The target was an HTH hxlR-type domain-containing protein, with this sequence: MISFNNKKYVCLLDFAMDFIRGKWKALILCNLYNEPKRFLELQRMVEGISQKILNQNLKELETDGLVYKVLYAEIPPKIEYYLTDKGKEMTKLIKEFEAWSVKYYPELNGSCEYSSSKDSN

The starting binder was a nanobody, with this sequence: EVQLVESGGGVVQPGGSLRLSCAASGFTVEDYNMSWVRQAPGKGPEWVSSIYVEEDLPLYADSVKGRFTISRDNSKNTLYLQMNSLRPEDTALYYCAKEDPETGGLEYSSQGTLVTVSS

Predicted starting complex, target first:
């Protein structure tokens, strides 16, 4: 048993998987990998997520040290979400799940589009 | 099809209060970042306040912080700006605006509501 922040884990894999638990966190992290995004940009890119659930997941990702936000003093002020270095490293691991799917289920068609149009080339 | 109709402007003495309203149609106010922008005679537009969808986070320009309060009433699909301790320099035409989620730019009404603070 491992204890961290008043939670108990069976092993380090159990601990690591808790960072990306749920339907949405992996998708959010991937959509922040190549560039920061505003909240409503993320909502559009993570199809089907509600504003309430996106807000909840972003708060958890911030608490876990994977994401942070920056306020820019422009008109109107802009708030963007970024990956931390730990968040980028976690996201690299997450992207291997898509690579695994391509390898073992090549008949499926539909890679996630989690990059901006600037990064799709 | 997006419409924003401001009201609540008028003439008020320094130190007075006004509440501006912005009735929205064609979209749901709570789903978008919303802003108040003002334009004094002979000056460019000045951002006043925004309310963000993340937990209704309010932000204010330094010139109005502590005196103005942005809010919205989702049941009436209406944005508000409560303006207290008004000063002559707050005299301006006030516009509400919706943020375009694609670009981050503001979509304004064409009319605005005039606030005049004079002794």
């Amino acid at each position: 048993m491992i204890s961290f922040n008043n939670k108990k884990y069976v092993c380090l894999l159990d601990f690591a998987m808790d960072f990306i638990r749920g339907k949405w966190k992996a998708l959010i992290l991937c959509n922040l990998y190549n560039e920061p995004k505003r909240f409503l940009e993320l909502q559009r890119m993570v199809e089907g997520i509600s504003q309430k659930i996106l807000n909840q997941n972003l708060k958890e990702l911030e608490t876990d040290g994977l994401v942070y936000k920056v306020l820019y003093a422009e008109i109107p002020p802009k708030i963007e979400y970024y990956l931390t270095d730990k968040g980028k490293e976690m996201t690299k691991l997450i992207k291997e799940f898509e690579a695994w799917s391509v390898k073992y289920y090549p008949e499926l068609n539909g890679s996630c589009e989690y990059s901006s149009s600037k990064d799709s080339n | 099809e997006v419409q924003l109709v401001e009201s609540g402007g008028g003439v008020v003495q320094p130190g007075g209060s006004l509440r501006l309203s912005c009735a929205a149609s064609g979209f749901t106010v709570e789903d978008y970042n919303m802003s108040w922008v003002r334009q004094a005679p002979g000056k460019g537009p000045e951002w006043v306040s925004s309310i963000y969808v993340e937990e209704d986070l309010p932000l204010y320009a330094d010139s109005v912080k502590g005196r103005f309060t942005i809010s919205r009433d989702n049941s009436k699909n209406t944005l508000y700006l409560q303006m207290n301790s008004l000063r002559p320099e707050d005299t301006a035409l006030y516009y509400c605006a919706k943020e375009d989620p694609e670009t981050g730019g503001l979509e304004y009404s064409s009319q605005g509501t005039l606030v005049t603070v004079s002794s």

The site had two nonpolar patches. One lay on a target helix at F39 and L40, under binder V53. The other ran along the target loop I75, P76 and P77 to the strand residue I79, and met binder W47, Y52, L59 and L106. Around them, target R38, R44 and K59 formed salt bridges with binder E99, E102 and E55, respectively. Numbering is sequential along each chain and follows no antibody scheme. All structures and outcomes here were computed by a model, and none was measured.

The starting nanobody served as the working design, the best so far, on which replacements were made and against which they were judged. The first design carried V53->P, at a valine that rested against target F39, L40 and Q51. It ranked far lower, and the model could not place it on the target with confidence. Proline restricts the backbone and lacks an amide hydrogen, so it may have distorted the binder loop as well as removing the valine's fit.

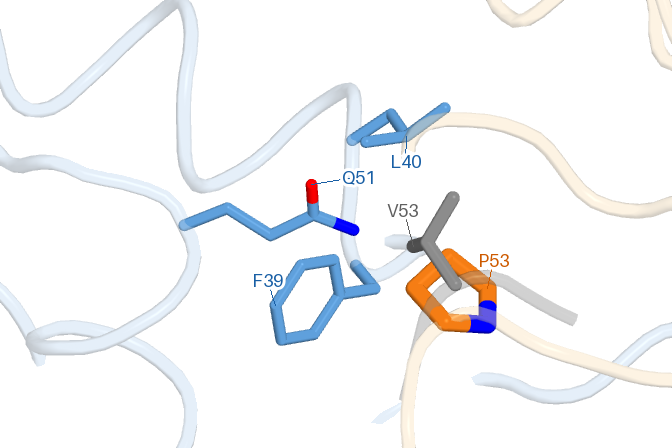
Binder V53->P is shown with the old side chain in gray, the new one in orange, and target F39, L40 and Q51 in blue. These views use one predicted model apiece and draw its polar contacts as dashes; the text goes by what most predictions agree on, which may be fewer bonds.

The next design combined E30->L and L59->D. Binder E30 only grazed target Q51, while L59 lay against target P77. The result was a large predicted loss, with no reliable structure for the complex. Putting a carboxylate against a nonpolar proline ring was plausibly costly, but the two replacements were not tested separately.

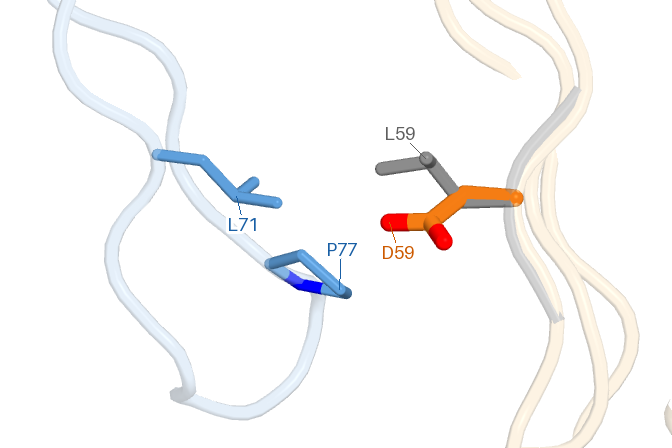
Binder L59->D is overlaid on the earlier design's pose, beside target L71 and P77.

E30->Q was then paired with V53->N, changing both the light contact with target Q51 and the valine on target F39, L40 and Q51. By the model, this design was much less likely to bind, and its position on the target was uncertain. Asparagine is close to valine in size, but its polar amide would be a poor partner for phenylalanine and leucine. A contribution from Q30 could not be excluded.

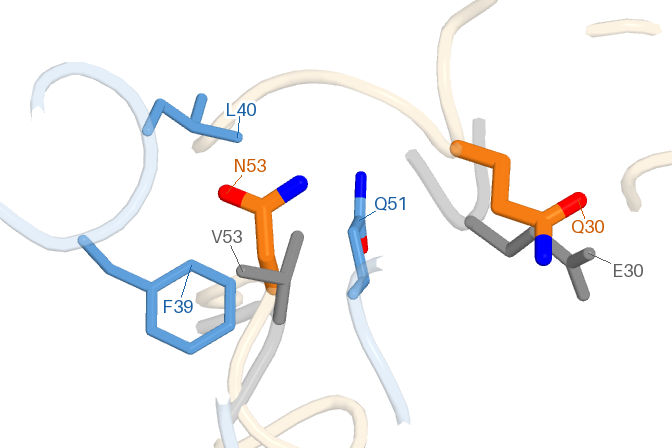
Binder V53->N and E30->Q appear with target F39, L40 and Q51.

E54->Y replaced a glutamate that leaned on target F39 and hydrogen-bonded to target Y81. It was predicted to impair binding severely. No trustworthy arrangement emerged, so there were no new contacts to inspect. The rigid ring may have been too bulky for a space that suited the flexible glutamate.

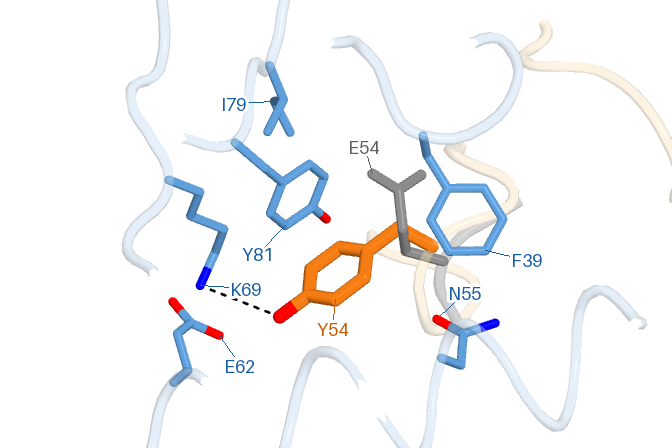
Binder E54->Y is drawn among target F39, N55, E62, K69, I79 and Y81.

Y52->F and L106->H came together. Binder Y52 touched target I79 and hydrogen-bonded to the backbone of target P77, while binder L106 sat on target P76. The pair ranked higher and became the working design. F52 gave up the hydrogen bond and packed against both P77 and I79, and H106 stayed on P76. Binder S35 now reached target P76, and binder V37 reached I75 and P76, although binder L59 left P77 and binder E102 lost its salt bridge to target R44. The target loop may have settled more snugly against the nanobody's framework, but neither replacement could be credited alone.

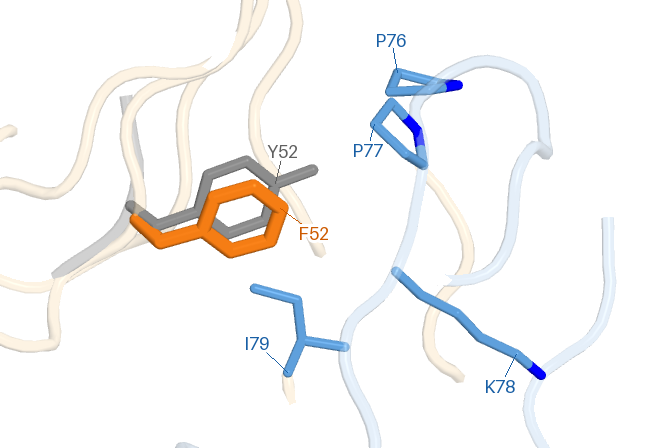
Binder Y52->F is shown against target P76, P77, K78 and I79.

On this background came D31->S and N33->G. Binder D31 made a backbone hydrogen bond to target Q51, and N33 brushed target L40. The ranking was essentially unchanged, and the pair was not kept. Both contacts survived, as is reasonable for a bond that uses no binder side chain and a contact that was already faint. Binder E55 gained packing with target I79, and binder E99 with target R38 and L40, while binder E54 lost its bond to target Y81. These shifts may have offset one another.

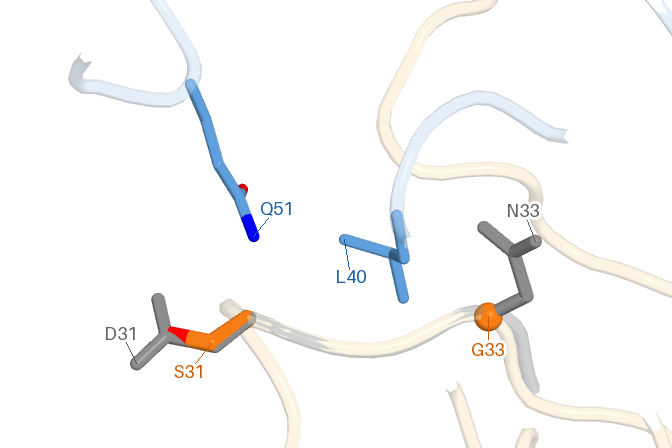
Binder D31->S and N33->G are drawn near target L40 and Q51.

Y108->T altered a tyrosine that only skimmed target I75 and P76. This was expected to hurt a great deal. T108 made no lasting contact with the target, and binder S35 and V37 lost their hold on the target loop, although the salt bridge from binder E102 to target R44 returned. The tyrosine perhaps supported the surface that received the loop, a role its light direct contact would understate.

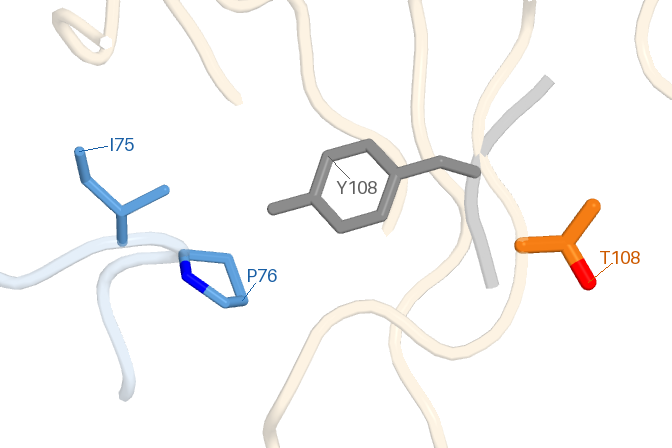
Binder Y108->T appears beside target I75 and P76.

Y108->Q put a longer polar side chain in place of the same tyrosine at the edge of target I75 and P76. The design ranked lower. Glutamine also failed to keep a steady contact, but the neighbouring packing remained, which may explain why the loss was smaller than with threonine. Both results suggested that the large aromatic side chain was useful here.

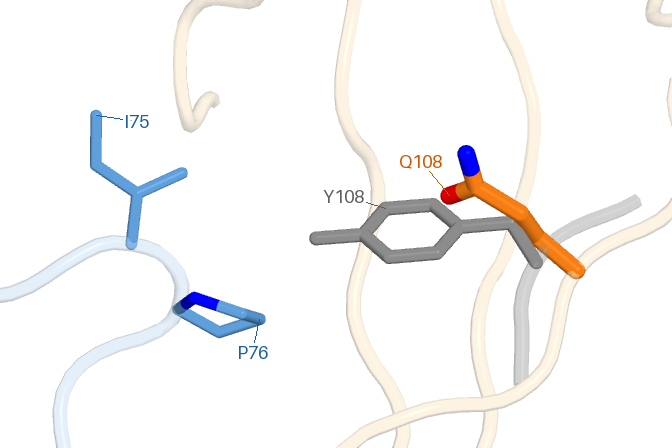
Binder Y108->Q appears beside target I75 and P76.

Another design joined E54->I to Y108->V. The glutamate had engaged target F39 and Y81, and the tyrosine had lightly met target I75 and P76. A large predicted loss followed. I54 touched target F39, K69 and I79 but could not hydrogen-bond to Y81, and V108 had no stable partner. Binder L59 regained target P77, while binder S35 and V37 again lost the loop. That pattern resembled the threonine design and hinted at position 108, though either replacement could have contributed.

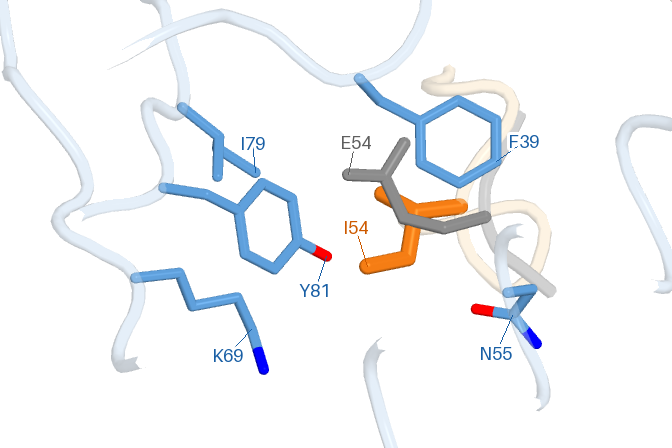
Binder E54->I is shown among target F39, N55, K69, I79 and Y81.

D31->N and S35->N changed the residue whose backbone bonded to target Q51 and the small serine against target P76. The model judged this design less likely to bind. Both asparagines preserved those contacts, but binder V37 no longer reached P76. A larger residue at 35 may have crowded the target loop, a reading consistent with the earlier tolerance of serine at 31, though never isolated.

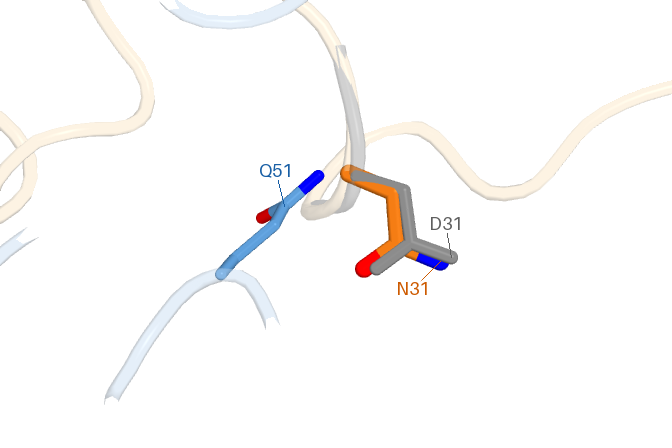
Binder D31->N is drawn with target Q51.

T103->L replaced a threonine in marginal contact with target R38. It was predicted to impair binding. The leucine found no consistent partner and nothing else shifted, so the contacts offered little explanation for the loss.

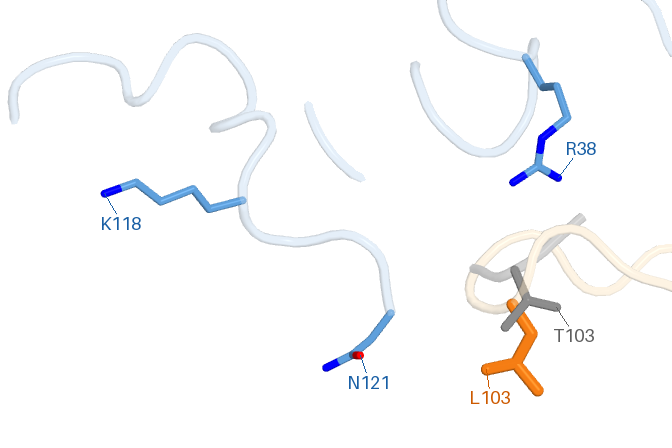
Binder T103->L is shown near target R38, K118 and N121.

G104->H added a side chain to the neighbouring glycine, which also lay just within reach of target R38. This design ranked lower. Histidine packed against target R38 and K78, and binder E102 recovered its salt bridge to target R44, but binder V37 lost target P76. The added contacts may have come at the expense of glycine's backbone freedom or the seating of the target loop.

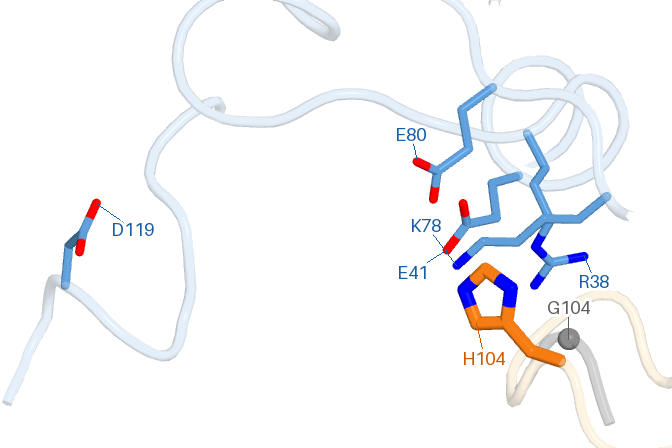
Binder G104->H is drawn among target R38, E41, K78, E80 and D119.

Y32->F removed the hydroxyl from a tyrosine that had only glancing contact with target L40. The prediction stayed about level, and the working design kept its tyrosine. Phenylalanine touched L40 just as lightly, suggesting that the hydroxyl contributed little.

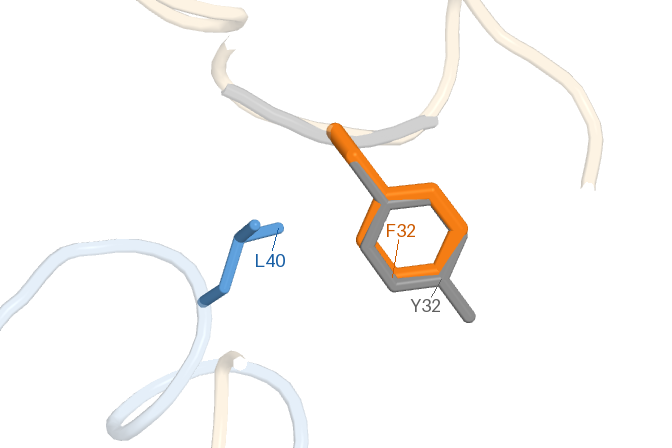
Binder Y32->F appears next to target L40.

V53->Y placed a large aromatic residue where valine met target F39, L40 and Q51. The design was far less likely to bind, by the model, which found no convincing way to dock it. The ring was probably too large. Taken with proline and the asparagine-containing pair, this suggested a position suited to a compact nonpolar side chain on an ordinary backbone.

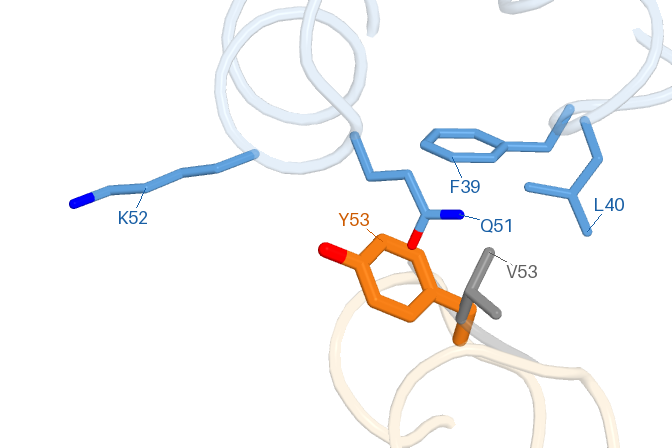
Binder V53->Y is shown with target F39, L40, Q51 and K52.

E55->D shortened an acidic side chain by one carbon. In the working design, binder E55 lay against target N55 and K59 and formed a salt bridge with that lysine. The replacement gave a predicted gain and was carried forward. Aspartate retained the salt bridge and hydrogen-bonded to target N55. The shorter side chain may have fitted more easily beside this target helix.

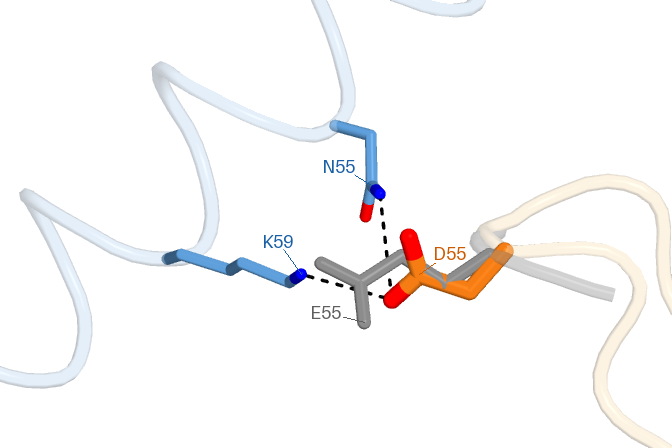
Binder E55->D is drawn beside target N55 and K59.

D55->L then exchanged that aspartate, with its bonds to target N55 and K59, for a nonpolar residue of similar shape. It was predicted to improve binding and entered the working design. Leucine gave up both polar contacts and rested on target I79. Binder E54 lost its hydrogen bond to target Y81 and made one through its backbone to target N55. Charge at binder position 55 thus appeared dispensable. Aspartate and leucine are both shorter than glutamate and branch at the same carbon, so shape may account for both gains, with leucine adding nonpolar packing.

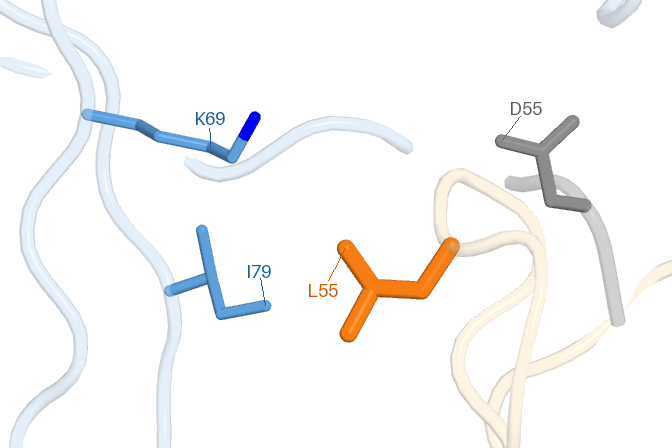
Binder D55->L is shown near target K69 and I79, with the earlier binder overlaid on the new pose.

The best design overall carried Y52->F, E55->L and L106->H. It ranked far higher than the start, had a confidently predicted interface, and had this sequence: EVQLVESGGGVVQPGGSLRLSCAASGFTVEDYNMSWVRQAPGKGPEWVSSIFVELDLPLYADSVKGRFTISRDNSKNTLYLQMNSLRPEDTALYYCAKEDPETGGHEYSSQGTLVTVSS

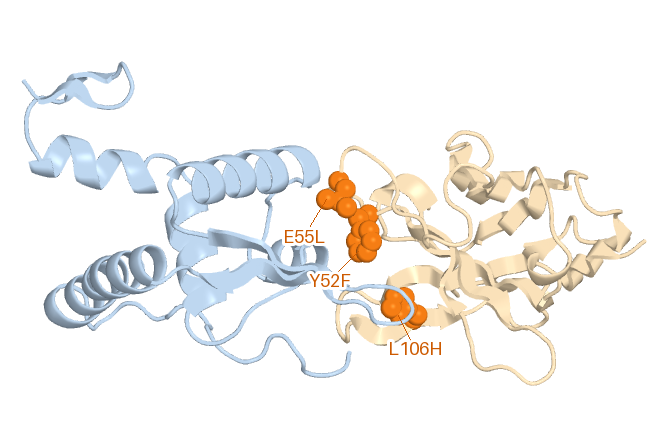
The whole complex is shown with the target in pale blue, the binder in pale orange, and the side chains that differ from the start as orange spheres.

The predictions favored a binder that enclosed the target's I75, P76 and P77 loop, using a small S35, a nonpolar V37 and an aromatic W47, together with F52 and H106, which were tested only as a pair. They preferred tyrosine at the edge of this surface, at binder position 108. Against target F39 and L40 they favored compact V53 with glutamate beside it at 54, and against target I79 they favored leucine at 55. Polar contacts bordered this core in the best design: binder E99 and the backbone of P101 held target R38, the backbone of binder D31 met target Q51, and binder D56 paired with target K59.

The replacements to avoid, by the model, were proline or a bulky ring at binder position 53, tyrosine at 54, smaller nonaromatic residues at 108, leucine at 103 and histidine at 104. Asparagine at 35 or 53, isoleucine at 54 and aspartate at 59 were also suspect, though seen only in pairs. Binder positions 31 to 33 tolerated some change without predicted benefit. Overall, the predictions favored keeping the close nonpolar fit around the target loop, and a regained salt bridge at the rim did not make up for disturbing it.